# Nanobody mutations at the interface with ribosomal protein eL30

The target was large ribosomal subunit protein eL30 from Thermoproteaceae.

Target sequence: MSVSVDISRELQVAVTTGRVLVGYKSTKRSILAGQSKMVIIAANAPIAVKNDLEYYAKLAGVPIFIFPGSSLELGAAVRKPFKISAMSIIEPGQSEILKLVGHA

Starting nanobody, numbered sequentially along the chain: EVQLVESGGGLVKPGGSLRLSCAASGFTFSIPAMAWFRQAPGKEREFVSAILRDGSTLYADSVKGRFTISRDNAKNSLYLQMNSLRAEDTAVYYCAAFVRIGGSRFHLNWGQGTLVTVSS

Folding the sequences together gives this model.
């Protein structure tokens, strides 16, 4: 048996009812500013980007979710016409996206 | 409907090895990207390794050189070979699949997990 999450829907709800930043630089700034509640990194993000964000997120106590798809697929999931290597959930709004990291 | 069933967990001594398996079914079209995550008691679920649709692989720094992800497309199975196990590798390990369900929509599917305990 398995559990299924409509990750496209949950990301889109976060975008429309909450606050989400996309891109490496915006994501890093949100971590450093203490605003990020969750970081999502595409599986094929450049290794330097992934390592840098993982480092700062660990220091700030911000959970990371590695999206097990490409940056193109992550962009499509949030209905953007461009690749997204990383994104930051500032406020989930009505989205259940934070449940992906599984911590109470 | 997508189903993921993990197996191969157990008790092992530090320095030992285990091989995890994930039997997958219910994919309608293409082989999805697949991954292993883990969650230790009282901690957040964390990424371990992924294999993308094109066969490329990714590893968390904490497991590089010790763990190897692989996939058998004929059997719809995902594997994680874990060598040189450490106490900090103790966790429930989850298989995950990123499945396209139409248009630009994607589902993330999780298995129920298999427990790995690394202890003397």
């Amino acid at each position: 048996m398995s559990v299924s999450v409509d990750i496209s829907r949950e990301l889109q709800v976060a975008v429309t009812t909450g606050r989400v930043l996309v891109g490496y630089k915006s994501t890093k700034r949100s971590i450093l500013a203490g605003q990020s509640k969750m970081v999502i990194i595409a599986a094929n993000a450049p290794i330097a980007v992934k390592n840098d964000l993982e480092y700062y997120a660990k220091l700030a106590g911000v959970p990371i979710f590695i999206f097990p798809g490409s940056s193109l697929e992550l962009g499509a999931a949030v209905r953007k016409p461009f690749k997204i290597s990383a994104m930051s959930i500032i406020e989930p709004g009505q989205s259940e996206i934070l449940k992906l990291v599984g911590h109470a | 409907e997508v189903q993921l069933v993990e197996s191969g967990g157990g008790l092992v001594k530090p320095g030992g090895s285990l091989r995890l398996s994930c039997a997958a079914s219910g994919f309608t079209f293409s082989i999805p990207a697949m991954a292993w995550f883990r969650q230790a008691p009282g901690k957040e679920r964390e990424f371990v390794s992924a294999i993308l649709r094109d066969g490329s692989t990714l590893y968390a720094d904490s497991v590089k050189g010790r763990f190897t992800i692989s996939r058998d497309n004929a059997k719809n199975s995902l594997y994680l070979q874990m060598n040189s196990l450490r106490a900090e590798d103790t966790a429930v390990y989850y298989c995950a699949a990123f499945v396209r369900i139409g248009g630009s929509r994607f589902h993330l599917n999780w298995g129920q997990g298999t427990l790995v305990t690394v202890s003397s």

All structures and outcomes described here were computed, and none came from a measurement.

## CDR2 and the loop it faces

The first mutant, L58Y/R100S, greatly improved predicted binding over the starting design. In the binder's CDR2, Leu58 had touched only Ala43 in a target loop, whereas Tyr58 reached both Ala43 and Asn44. Position 100, in CDR3, made no lasting contact as either arginine or serine. Elsewhere, binder Phe106 gained a backbone hydrogen bond with target Ser8, and target Glu73 lost its salt bridge to binder Arg53 while gaining a contact with binder Pro32.

The broad tyrosine ring may have covered the loop better, although the two mutations were never separated. Both were carried forward in the current lead.

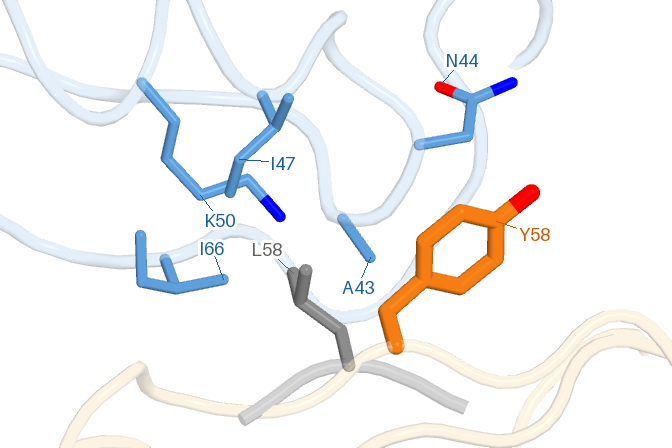
L58Y is shown with the old side chain in gray, the new one in orange, and target residues including Ala43, Asn44 and Ile66 in blue. Here and below, any dashes link polar atoms that lie close in one sampled model; the discussion ignores those that don't recur across predictions.

## CDR3 along the target's N-terminal segment

N109E, in CDR3, sharply reduced predicted binding relative to the current lead. Asparagine and glutamate both lay against target Ser4 and hydrogen-bonded to it, so the contacts did not explain the loss. One possibility was the cost of partly burying a charged group.

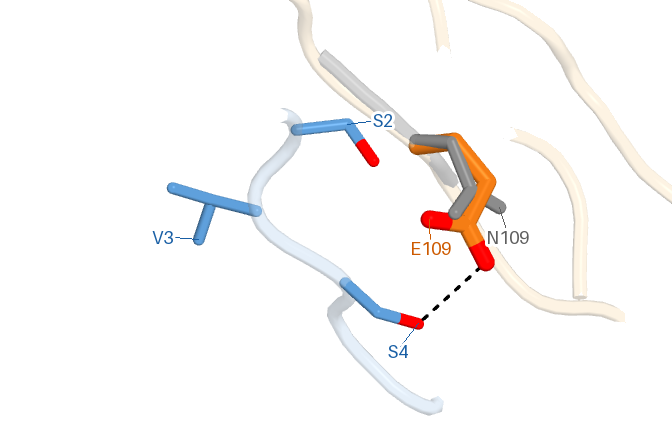
N109E is shown beside target Ser2, Val3 and Ser4.

With the CDR3 pair F98W/R105Q, predicted binding was also greatly reduced. In the lead, Phe98 rested against target Phe67, Gly69 and Glu73, while Arg105 formed a salt bridge with target Asp6. The mutant could not be placed reliably on the target. Tryptophan may have been too bulky, and neutral glutamine could not have kept the charge pair, but their shares of the loss remained unknown.

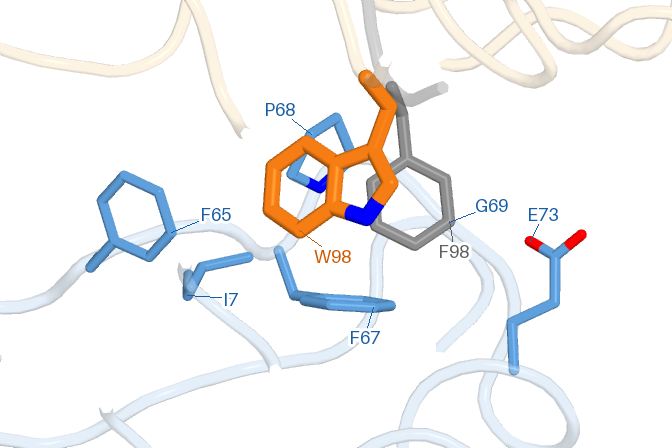
F98W is shown among target Ile7, Phe65, Phe67, Pro68, Gly69 and Glu73.

F106K reduced predicted binding by a wide margin. Lysine kept this CDR3 position's hydrogen bonds with target Ile7 and Ser8, but lost the contacts that the ring had made with Glu73 and Ala77 on a target helix. Backbone pairing alone was apparently not enough, and the side chain seemed to matter as a nonpolar cover for the helix.

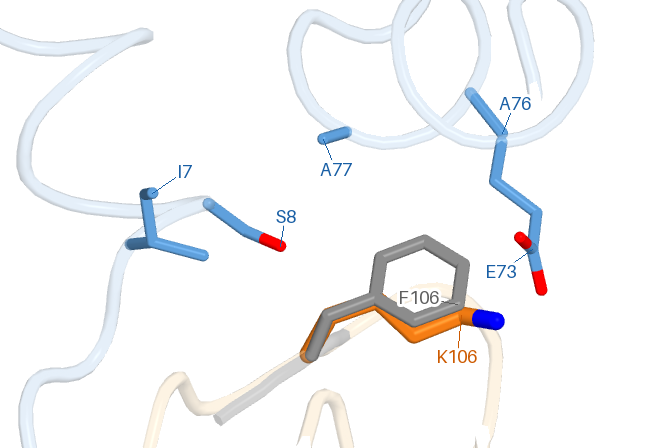
F106K is shown with target Ile7, Ser8, Glu73, Ala76 and Ala77.

## The three CDRs around target Pro68 and Ala43

A35D, in CDR1, left predicted binding greatly reduced. Binder Ala35 had only grazed target Pro68, and aspartate found no stable partner. The nanobody shifted, and although some new contacts formed, its framework residues Phe37 and Phe47 came away from target Phe65 and Ile66, respectively. A charge was probably hard to accommodate beside this hydrophobic patch.

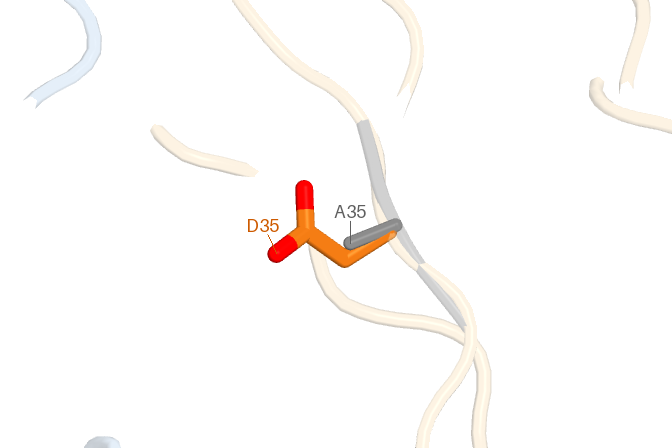
A35D is shown with the old binder laid onto the new pose and no target residue near enough to draw.

Y58K strongly reduced predicted binding. The lead's tyrosine lay against target Ala43 and Asn44, whereas the lysine mutant had no well-defined bound position. A flexible, charged chain was presumably a poor substitute for the flat ring.

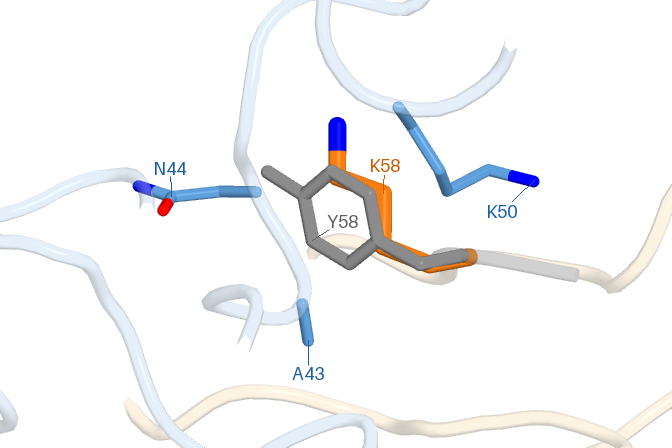
Y58K is shown near target Ala43, Asn44 and Lys50.

For S104G/L108P, both in CDR3, the result was a large reduction in predicted binding. Binder Ser104 had only brushed target Ser8 and Ala76. Binder Leu108 had paired its backbone with target Val5 and set its side chain among target Ile7, Phe65 and Pro68. No dependable complex emerged for the mutant. Proline lacks a backbone NH and fits strands poorly, which made it the likelier cause, though glycine may also have loosened the loop.

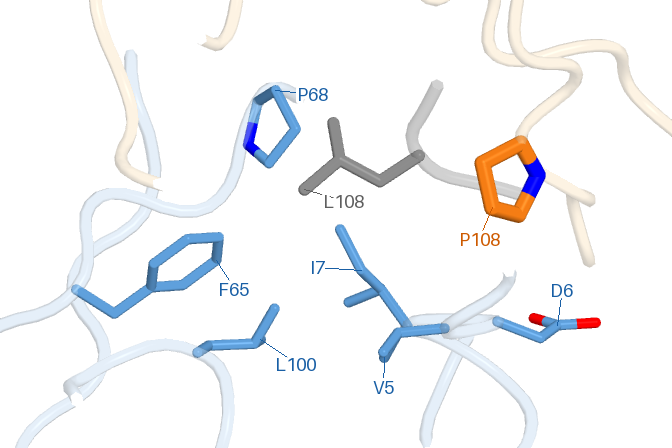
L108P is shown with target residues including Val5, Ile7, Phe65 and Pro68.

L52Y, in CDR2, markedly reduced predicted binding. Leucine had sat against Gly69 and Ser70 in a target loop, and with tyrosine the nanobody's placement became uncertain. The ring may have needed more room than this site offered.

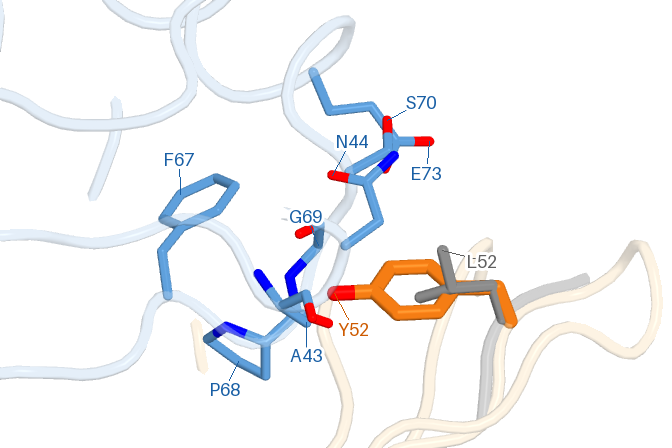
L52Y is laid onto the earlier design's pose, near target Pro68, Gly69, Ser70 and Glu73.

The mutant Y58F/L108Q showed far weaker predicted binding than the current lead. It removed the hydroxyl from the ring facing target Ala43 and Asn44, and put a polar amide where leucine had met target Ile7, Phe65 and Pro68. The complex was too uncertain for new contacts to be read. Disruption of that hydrophobic cluster was plausible, but a role for the hydroxyl could not be excluded.

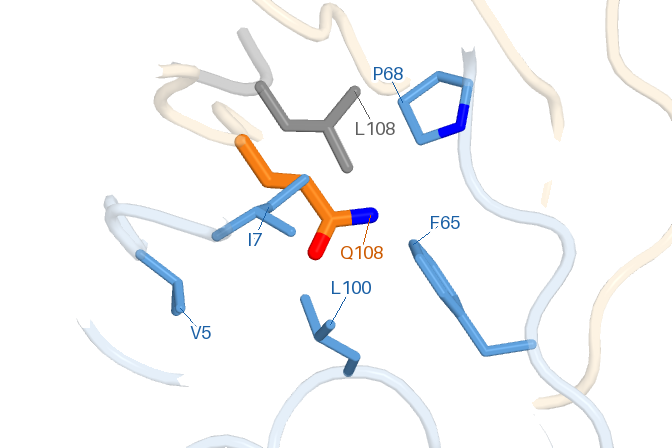
L108Q is shown among target Val5, Ile7, Phe65, Pro68 and Leu100.

## CDR1 and target Glu73

P32L greatly improved predicted binding. Both proline and leucine at this CDR1 position touched target Glu73. The new contacts appeared in CDR3, where binder Phe106 reached target Ala76 and binder His107 reached target Val5. Replacing the rigid proline may have let the neighbouring loops settle more closely onto the target. P32L joined L58Y/R100S in the current lead.

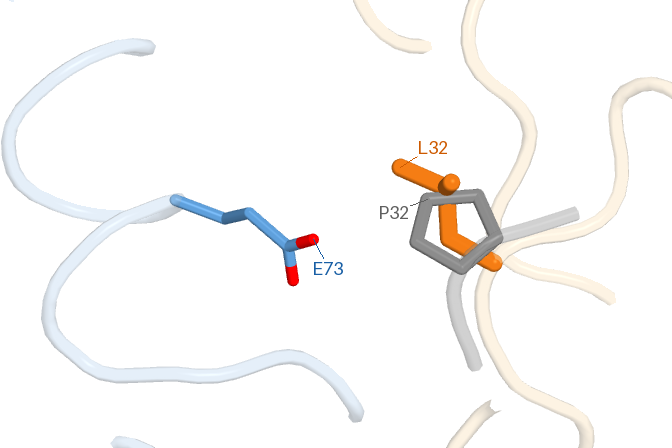
P32L is shown next to target Glu73.

## The hydrophobic patch and its rim

L108W greatly reduced predicted binding compared with this lead. Leucine had paired with the backbone of target Val5 and nestled against target Ile7, Phe65 and Pro68, while the tryptophan mutant found no convincing placement. Being hydrophobic was apparently insufficient here, and size and shape probably mattered too.

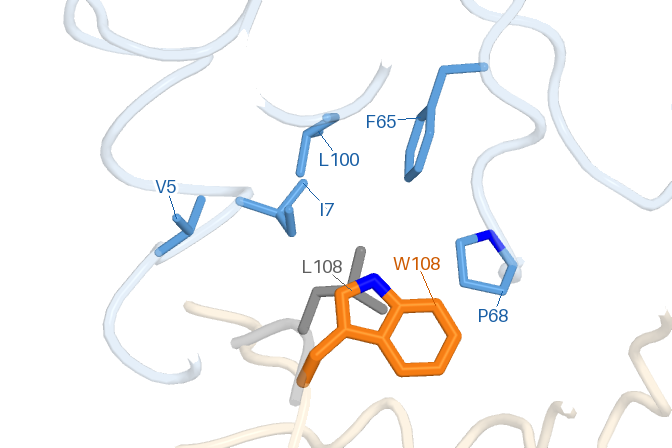
L108W is shown with target Val5, Ile7, Phe65, Pro68 and Leu100.

Y58K, now made in the lead carrying Leu32, again caused a large reduction in predicted binding. This time lysine touched target Ala43 and Asn44, as tyrosine had, but the nanobody shifted. Reaching the same neighbours did not seem to reproduce the fit of the ring.

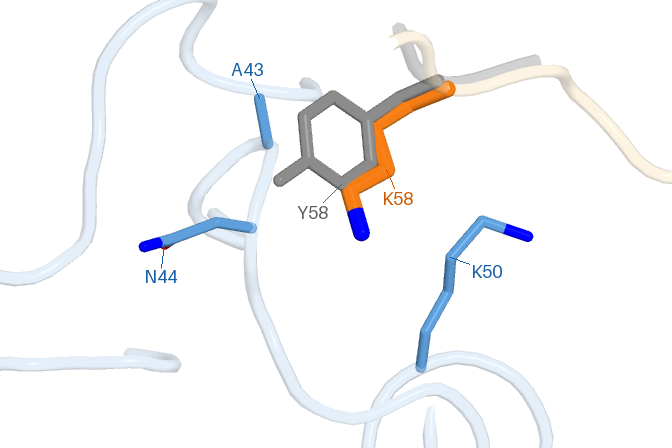
Y58K is shown beside target Ala43, Asn44 and Lys50.

With F98M, predicted binding improved, though less dramatically than with the earlier gains. Binder Phe98 had contacted target Phe67, Pro68, Gly69 and Glu73. Methionine kept the first two, gave up the others and reached target Ile7. Nearby, binder Ser104 settled against target Ala76, while binder His107 lost its contact with target Val5.

A slender, flexible side chain may have suited the hydrophobic part of this site better than a rigid ring. F98M was carried forward in the current lead.

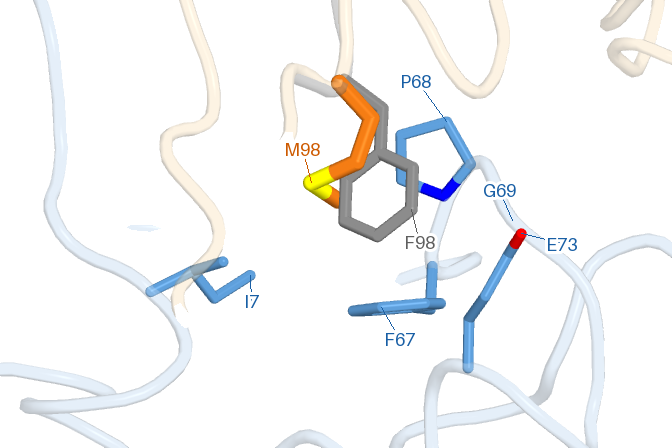
F98M is shown among target Ile7, Phe67, Pro68, Gly69 and Glu73.

## The CDR3 strand and the CDR2 contact with target Gly69

H107V severely reduced predicted binding. In CDR3, histidine had hydrogen-bonded to target Ser4 and leaned on target Asp6. Valine held no consistent contact, and the nanobody adopted a different pose. This polar face of the target strand probably called for a side chain able to reach it and form a hydrogen bond.

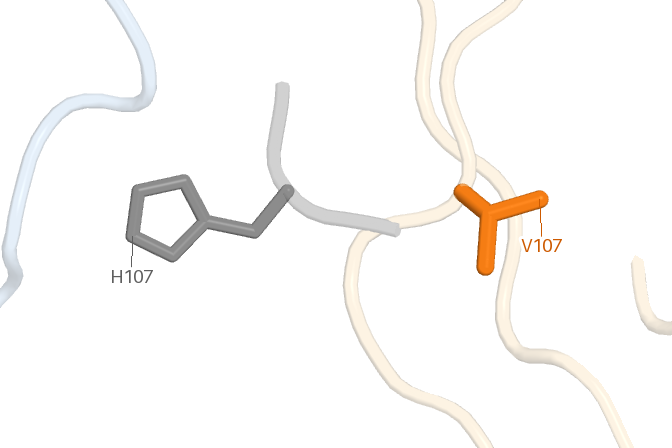
H107V is shown with the old binder laid onto the new pose and no target residue within drawing distance.

After L52I/F106V, predicted binding fell far below that of the current lead. Binder Ile52 retained target Gly69 but lost Ser70. Binder Val106 preserved the hydrogen bonds with target Ile7 and Ser8 but no longer covered target Glu73, Ala76 and Ala77. The bare helix recalled F106K, although either mutation could have contributed.

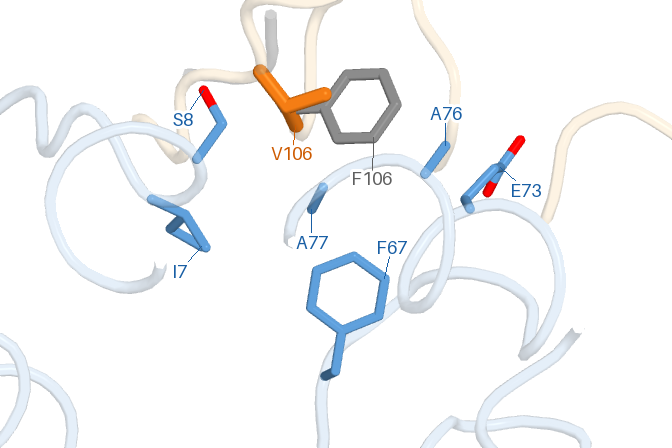
F106V is shown with target residues including Ile7, Ser8, Glu73, Ala76 and Ala77.

L52A brought a large reduction in predicted binding. Alanine lost both of leucine's contacts, with target Gly69 and Ser70. The effect spread, as binder Leu32, Phe37 and Met98 parted from target Glu73, Pro68 and Ile7, respectively. Leucine may therefore have helped to seat the surrounding interface.

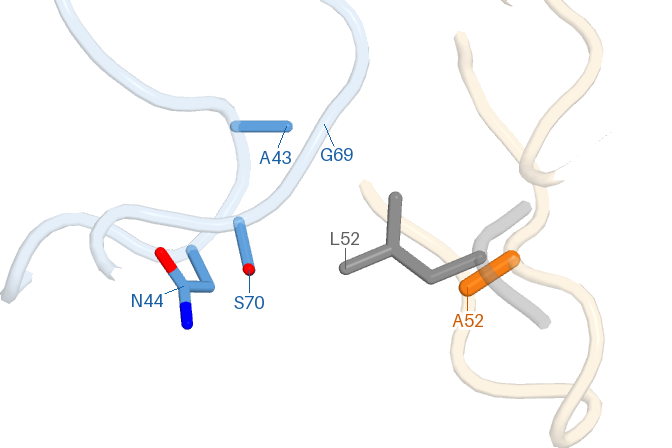
L52A is shown near target Ala43, Asn44, Gly69 and Ser70.

L52W likewise reduced predicted binding greatly. Leucine's fit against target Gly69 and Ser70 gave way to a complex with no reliable arrangement. Taken with the tyrosine, isoleucine and alanine mutants, this suggested a site with little tolerance for changes in size, and perhaps in branching.

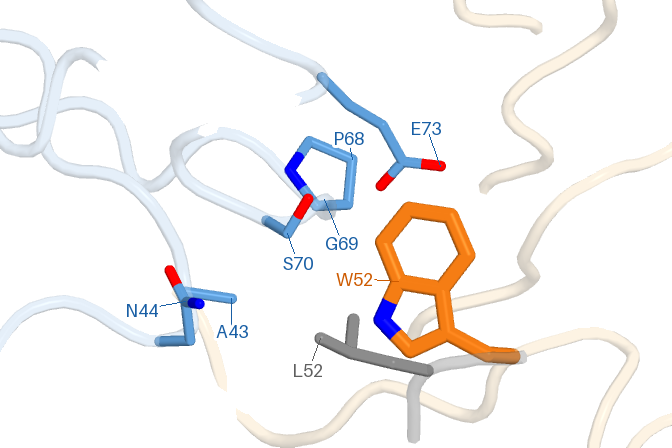
L52W is shown with target residues including Pro68, Gly69, Ser70 and Glu73.

## The whole interface

The best design overall carried P32L/L58Y/F98M/R100S. Its predicted binding was greatly improved over the start, and its interface was modelled with confidence.

Final nanobody: EVQLVESGGGLVKPGGSLRLSCAASGFTFSILAMAWFRQAPGKEREFVSAILRDGSTYYADSVKGRFTISRDNAKNSLYLQMNSLRAEDTAVYYCAAMVSIGGSRFHLNWGQGTLVTVSS

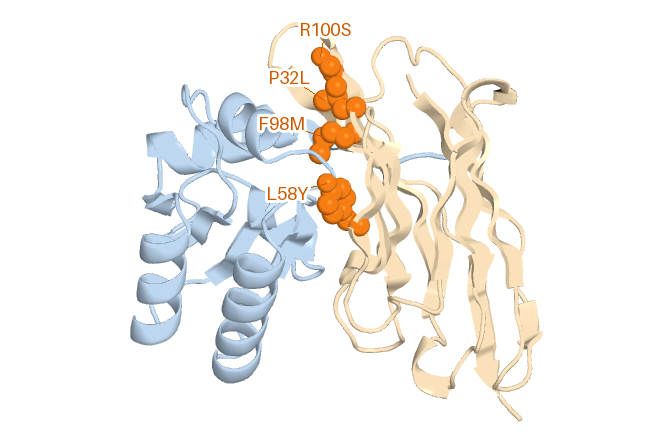
The final complex is shown with the target in pale blue, the binder in pale orange and the side chains changed by P32L/L58Y/F98M/R100S as orange spheres.

The predictions favored a binder that paired its backbone with the target's N-terminal segment through Phe106, Leu108 and Trp110. Along that stretch, they preferred an aromatic ring at 106 to cover the helix, leucine at 108 for the hydrophobic patch, and polar His107 and Asn109 facing target Ser4. Binder Arg105 supplied a salt bridge to target Asp6, though it was never tested alone.

Around this core, the favored binder residues were flexible methionine at 98, leucine at 32 and 52, and tyrosine at 58, with framework Phe37 and Phe47 resting on target Phe65 and Ile66. The predictions argued against acidic residues at binder positions 35 and 109, lysine at 58 or 106, large rings at 52 or 108, and side chains too short to reach the target at 52 or 107.